# Side-chain changes in a minibinder against a DUF1488 family protein

The binder covers a surface of a DUF1488 family protein from *Paraburkholderia domus* where helices and loops present an exposed tryptophan alongside charged side chains. It has 89 residues and approaches mainly through its second and third helices.

Target sequence: MDVVDFAAGVSSDGSAIAFRLSGRIGDAECAITREALEVHFWLPVGADASRMLRTFADGRNRIVAVAERKMRARPGQPVRLNSHDFGAKR

Starting binder: SEEEEILSLIDELSPELAADEIYDIAKELVKKLVKAAAKKGINPEAEEKLDELRKLISNGFDEDDPEDVKDAVEQMKKLALEILKIIRQ

Co-folded model of the target and the binder:
């Protein structure tokens, strides 16, 4: 399941990227935090919106997979991805 | 040693691991390779290969496709070994 939304955009305070998932399991309003991009996708600290969007695009497949996983666990809820949604649980 | 730690992480990578574990090990590999490369001084070839490894990890793989997972793990191992060889020069 693969969703790319041209309306993906950086929040007004620069703290997250908003995007939408659309697919077989339903639709969801999603966001990924700047911190998650910094920790797991090599976003440079202090990066501008253009760099944030490029980092998001480079990591799209992984980000969408994690978002879909979280959406399945909480159907019908908005999905917000933070640093803790990536990586192995101990 | 740092080289032994890097080789151990490369050996730990396996397509049988959970996707999140693969990403965590790959991230740790990048950290250790960056540190090892810095000790040897600036090397543009090593930096180029490190960028390739970072991009590979960011792009990710389809965790529901065993062949994609296998290919991603093989490529991560190949790049990490190439970087290590460049650093040794």
């Amino acid at each position: 399941m693969d969703v790319v939304d041209f309306a993906a955009g950086v929040s007004s305070d620069g703290s997250a990227i908003a995007f939408r998932l659309s697919g077989r399991i339903g639709d969801a309003e999603c966001a990924i935090t700047r911190e998650a991009l910094e920790v797991h996708f090599w976003l440079p600290v202090g990066a501008d919106a253009s760099r944030m969007l490029r980092t998001f695009a480079d990591g799209r497949n992984r980000i969408v997979a994690v978002a879909e996983r979280k959406m399945r666990a909480r159907p019908g809820q908005p999905v917000r991805l933070n640093s803790h949604d990536f990586g192995a649980k101990r | 040693s740092e080289e032994e730690e890097i080789l151990s992480l490369i050996d730990e990578l396996s397509p049988e691991l959970a996707a999140d574990e693969i990403y965590d090990i790959a991230k740790e590999l990048v950290k250790k390779l960056v540190k090892a490369a810095a000790k040897k001084g600036i090397n543009p070839e090593a930096e180029e290969k490190l960028d390739e490894l970072r991009k590979l990890i960011s792009n990710g793989f389809d965790e529901d496709d065993p062949e994609d997972v296998k290919d991603a793990v093989e490529q991560m191992k190949k790049l990490a070994l190439e970087i290590l060889k460049i650093i040794r020069q």

All structures are computed, and changes in binding are judged by a prediction model's score rather than by experiment.

At the outset, binder helix 2 reaches target Val39, Trp42, Arg62, Arg69, Gly87 and Ala88, while helix 3 meets target Trp42 and Asp58. Each design is made from the current lead and compared with it. All changes are to the binder.

## 1. K27R/K31A/E45A/R54K

Binder Lys27, in helix 2, rests on target Val39 and hydrogen-bonds to its backbone, while Arg54, in helix 3, lies against target Trp42. Lys31 and Glu45 have no stable target contacts. The set is predicted to be advantageous and becomes the current lead.

Arg27 packs against target Val39 and His40, Lys54 stays on Trp42, and neither alanine engages the target. Arginine's broad guanidinium may suit the histidine ring, but no single change can be credited.

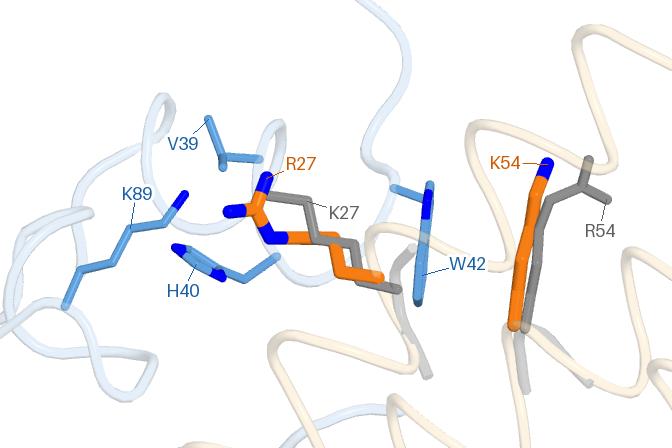
K27R and R54K near target Val39, His40 and Trp42, with old side chains gray, new ones orange and target residues blue. Each close-up shows one of several predicted models, with close polar atoms joined by dashes; the text goes by what most predictions agree on, which may be fewer bonds.

## 2. K85A

Binder Lys85, in helix 4, makes no lasting contact with the target. Replacing it is predicted to be neutral, and the lead stands. Alanine is equally uninvolved, as expected away from the interface.

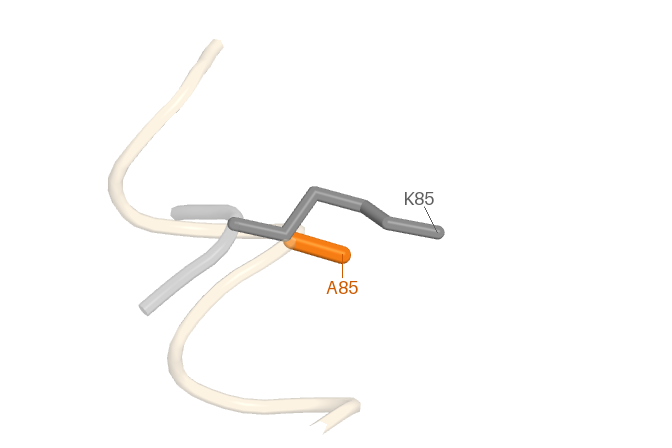
K85A, with no target residue near enough to draw.

## 3. E21I/K54Q/S58V/E63R

Binder Lys54 lies on target Trp42. The other contacts are marginal: Glu21 with target Ala88, Ser58 with the patch around target Phe41 and Asp58, and the loop residue Glu63 with target Arg69. The design scores far below the lead and is dropped.

No reliable binding pose emerges. Arg63 might repel target Arg69, or branched Val58 might crowd its neighbours, but these effects cannot be separated.

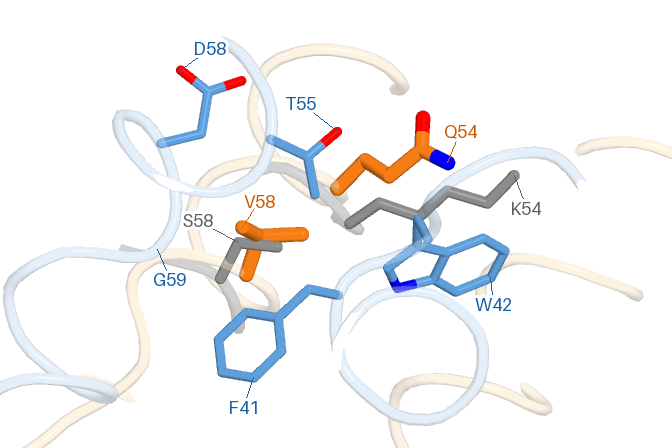
S58V and K54Q near target Phe41, Trp42 and Asp58.

## 4. L56F

Binder Leu56 belongs to helix 3 but has no persistent target partner. Phenylalanine here is predicted to be beneficial and is carried forward. It has no steady target contact either, so contacts do not explain the gain; the ring may help position the helix.

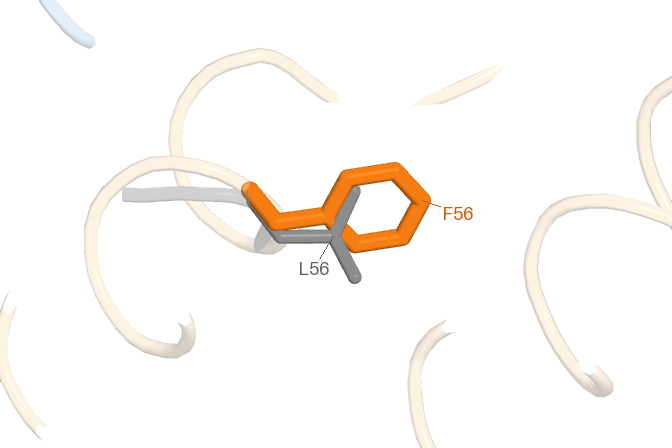
L56F, with no target residue within drawing range.

## 5. Y23K

Binder Tyr23, in helix 2, rests against target Arg62. The change to lysine is predicted to be severely damaging and is discarded.

The model cannot place this binder with confidence. An aromatic ring can stack with arginine, whereas lysine brings a like charge, which probably accounts for the loss.

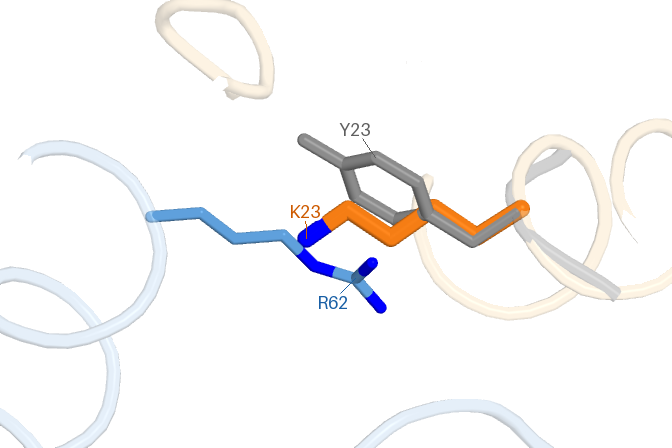
Y23K beside target Arg62, overlaid on the earlier design's pose.

## 6. E21L/K54Y

Binder Glu21 only grazes target Ala88, and Lys54 contacts target Trp42. The pair is greatly inferior by the score, leaving the lead unchanged.

The pose becomes uncertain. A rigid tyrosine may fit the tryptophan less well than flexible lysine, although losing the charge of Glu21 could also matter.

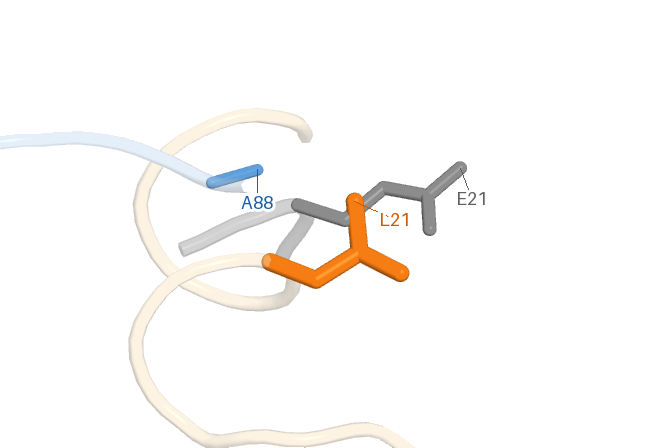
E21L near target Ala88.

## 7. D24Y/K39M

In helix 2, binder Asp24 touches target Gly87 and Ala88 and hydrogen-bonds to the latter's backbone; binder Lys39 has no regular target contact. This design scores far above the current lead and replaces it.

Tyr24 lies against target Arg90, while Met39 remains uninvolved. Binder Arg27 gains a hydrogen bond to target His40 and leaves Val39, and binder Asp20 leaves target Ala88. An aromatic ring may suit the target's C-terminal loop better than a carboxylate, though the two changes share the credit.

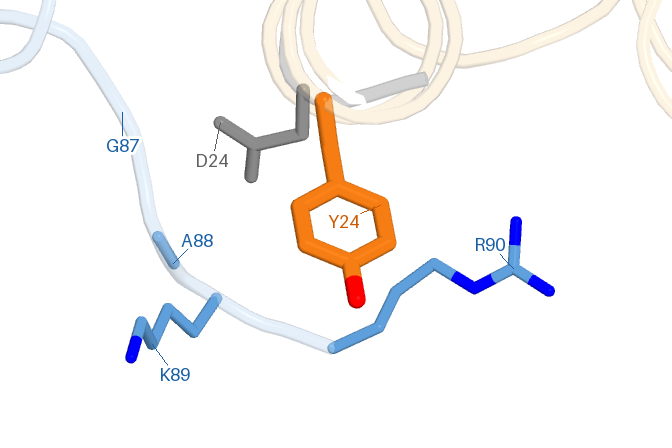
D24Y beside target Gly87, Ala88, Lys89 and Arg90.

## 8. K54L

Binder Lys54, which leans on target Trp42, is now changed alone. Leucine is predicted to be strongly deleterious and is not kept.

No dependable pose is found. Hydrophobicity alone seems insufficient: lysine and the original arginine both offer a long chain and a positive charge, which can interact favorably with an indole ring.

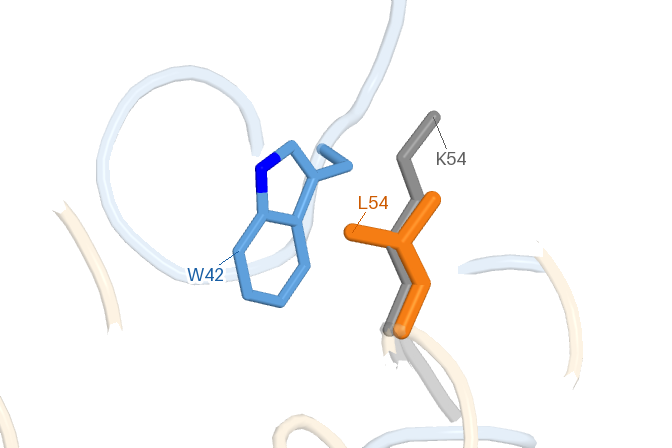
K54L beside target Trp42, superimposed on the earlier design's pose.

## 9. Y24F

Binder Tyr24 sits against target Arg90, and this change removes only its hydroxyl. It is predicted to be tolerated, with no gain, so tyrosine stays.

Phe24 has no stable target contact, and the Arg27 hydrogen bond to target His40 disappears, while binder Glu21 gains a salt bridge to target Lys89. The hydroxyl and both lost contacts appear dispensable, perhaps because the new bridge compensates.

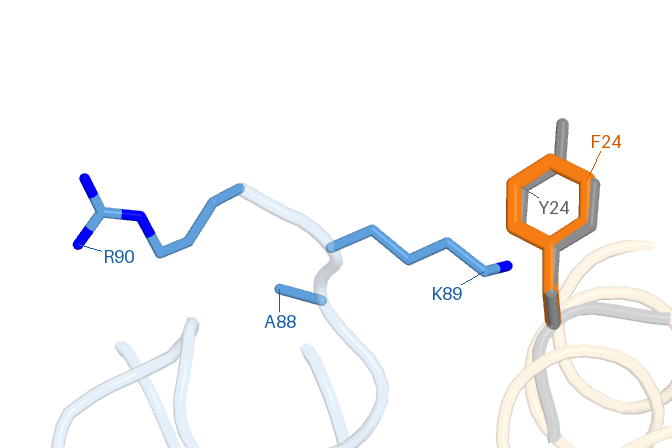
Y24F near target Ala88, Lys89 and Arg90.

## 10. K54P/N59A

Binder Lys54 contacts target Trp42. Asn59, also in helix 3, hydrogen-bonds to target Asn61 and, backbone to backbone, to Arg62. The pair is predicted to be highly damaging and is rejected.

Pro54 still meets Trp42, but Ala59 merely brushes the target. Binder Lys55 and Ser58 leave target Asp58, and Arg27 loses its hydrogen bond to target His40, although Asp20 regains target Ala88. Proline may distort helix 3, while alanine removes a hydrogen-bonding amide; either could be responsible.

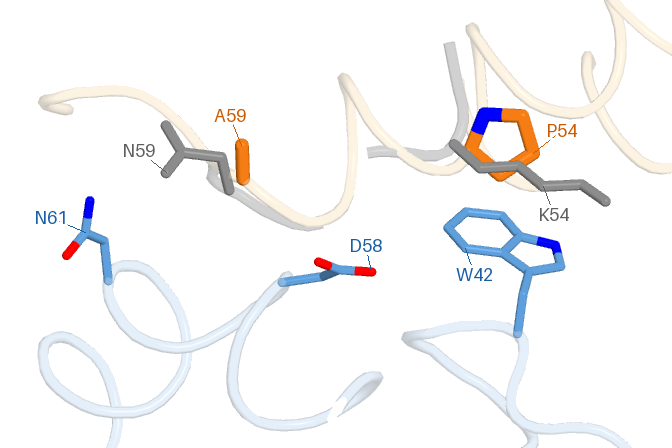
N59A and K54P near target Trp42, Asp58 and Asn61.

## 11. I57R/S58G

In helix 3, binder Ile57 packs against target Trp42, and Ser58 against target Phe41 and Asp58. The design falls far below the lead and is set aside.

Its placement is unresolved. Arginine puts charge into a hydrophobic contact and glycine can weaken a helix, so both are plausible causes.

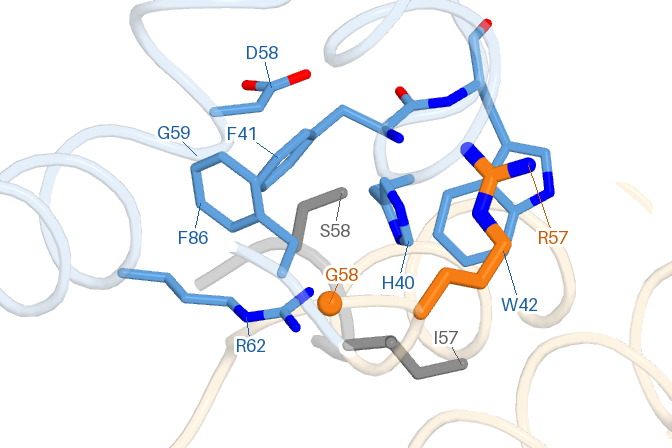
S58G and I57R near target Phe41, Trp42 and Asp58, laid onto the earlier design's pose.

## 12. E2I/Y24D/M39K/F56H

Of these binder residues, only Tyr24 steadily touches the target, at Arg90; Glu2, Met39 and Phe56 do not. The design is inferior by the score and is not adopted.

Asp24 recovers its contacts with target Gly87 and Ala88, while the other new residues stay uninvolved. Binder Asp20 bridges to target Arg69, and Arg27 swaps its hydrogen bond from target His40 to the Val39 backbone. Binder Ser58 loses target Phe41, and Asn59 its bond to target Asn61. The decline is consistent with undoing design 7, though I2 and H56 substitutions may contribute.

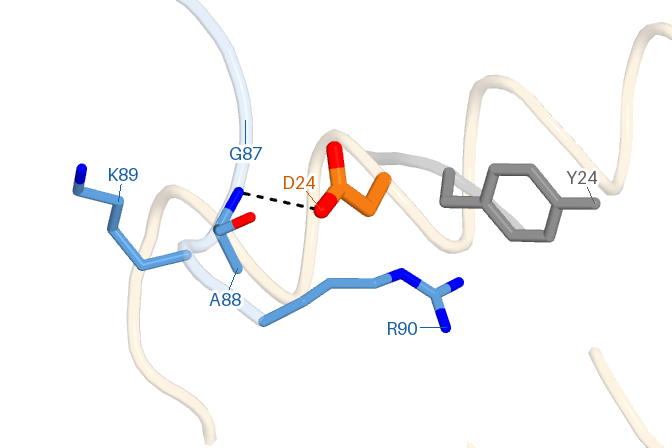
Y24D beside target Gly87, Ala88 and Arg90.

## 13. E12M/S58W

Binder Glu12, in helix 1, forms a salt bridge with target Arg90, and Ser58 nestles against target Phe41 and Asp58. The pair is predicted to be markedly deleterious, so the lead is retained.

The model settles on no convincing pose. Methionine cannot form the bridge, and tryptophan is probably too large for the serine's space.

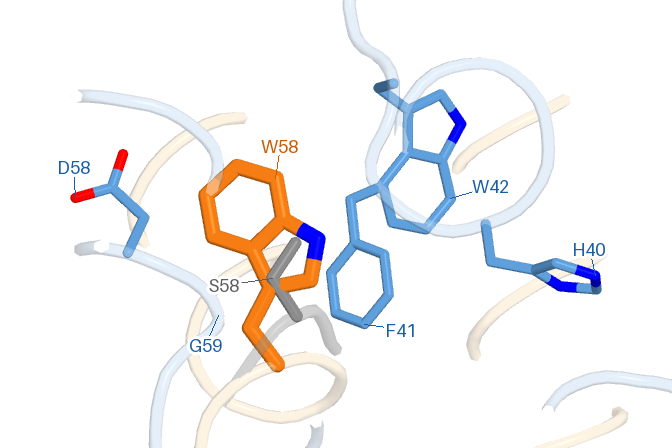
S58W near target Phe41, Trp42 and Asp58.

## 14. I25T

Binder Ile25, in helix 2, only skims target Arg90. Threonine scores about level with the lead and is not taken up.

Its contact is just as faint, suggesting a peripheral position. Binder Arg27 gains target Trp42, Asn59 now bonds to target Asn61 through backbone, and Glu63 loses its bridge to target Arg69, with no evident net cost.

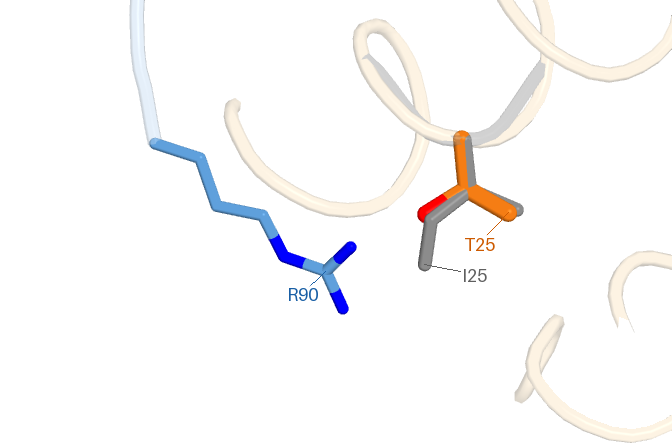
I25T near target Arg90.

## 15. R27K/K54V/S58E/E63M

Binder Arg27 packs and hydrogen-bonds with target His40, Lys54 meets Trp42, Ser58 touches Phe41 and Asp58, and Glu63 pairs with Arg69. Changing them together is predicted to be very damaging, and the design is abandoned.

No trustworthy pose remains. Valine lacks lysine's reach and charge, and Glu58 may repel target Asp58, but individual effects are unknown.

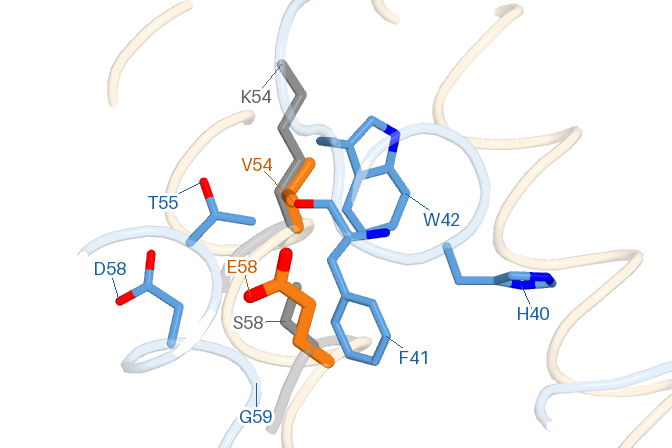
S58E and K54V near target Phe41, Trp42 and Asp58, overlaid on the earlier design's pose.

## 16. V30L

Binder Val30, in helix 2, abuts target Trp42. Leucine scores far below the lead, and valine is kept.

The binder has no well-defined placement. Since both residues are hydrophobic, the likely cause is shape: leucine may extend too far toward the indole.

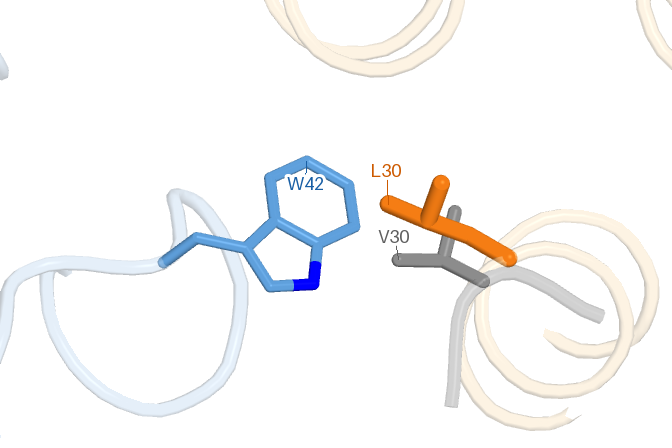
V30L beside target Trp42.

## What the target wants from a binder

The best is design 7, which carries D24Y/K27R/K31A/K39M/E45A/R54K/L56F. It scores far above the start and has a confidently predicted interface.

Final binder: SEEEEILSLIDELSPELAADEIYYIARELVAKLVKAAAMKGINPAAEEKLDELKKFISNGFDEDDPEDVKDAVEQMKKLALEILKIIRQ

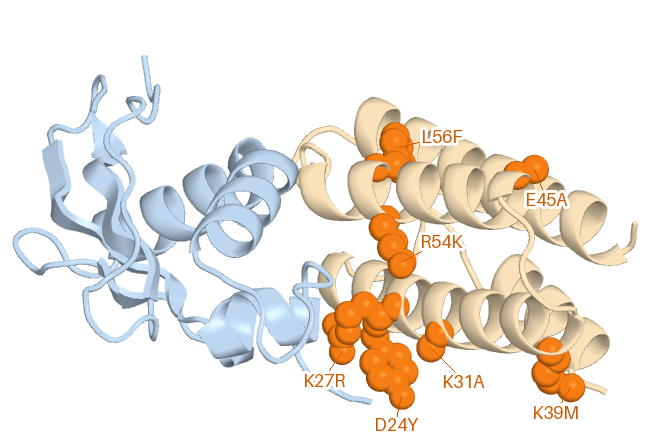
The final complex, with the target pale blue, the binder pale orange and side chains that differ from the start as orange spheres.

The predictions favor a close fit around target Trp42, formed by compact Val30, hydrophobic Ile57 and a long, positive side chain at binder position 54. They also favor aromatic Tyr23 against target Arg62. Single changes support the choices at 23, 30 and 54 most directly.

On combined evidence, they favor a small serine at binder position 58 against target Phe41 and Asp58, Asn59 bonding to target Asn61 and Arg62, and Arg27 beside target His40. Near target Arg90, either tyrosine or phenylalanine serves at position 24, with Glu12 and Glu21 supplying salt bridges in the best design. Binder Lys55 on target Asp58 and Glu63 opposite target Arg69 complete the interface, and Phe56 appears to help indirectly.

The predictions argue against lysine facing target Arg62, leucine at binder position 30 or 54 and, less certainly, added bulk or negative charge at binder position 58.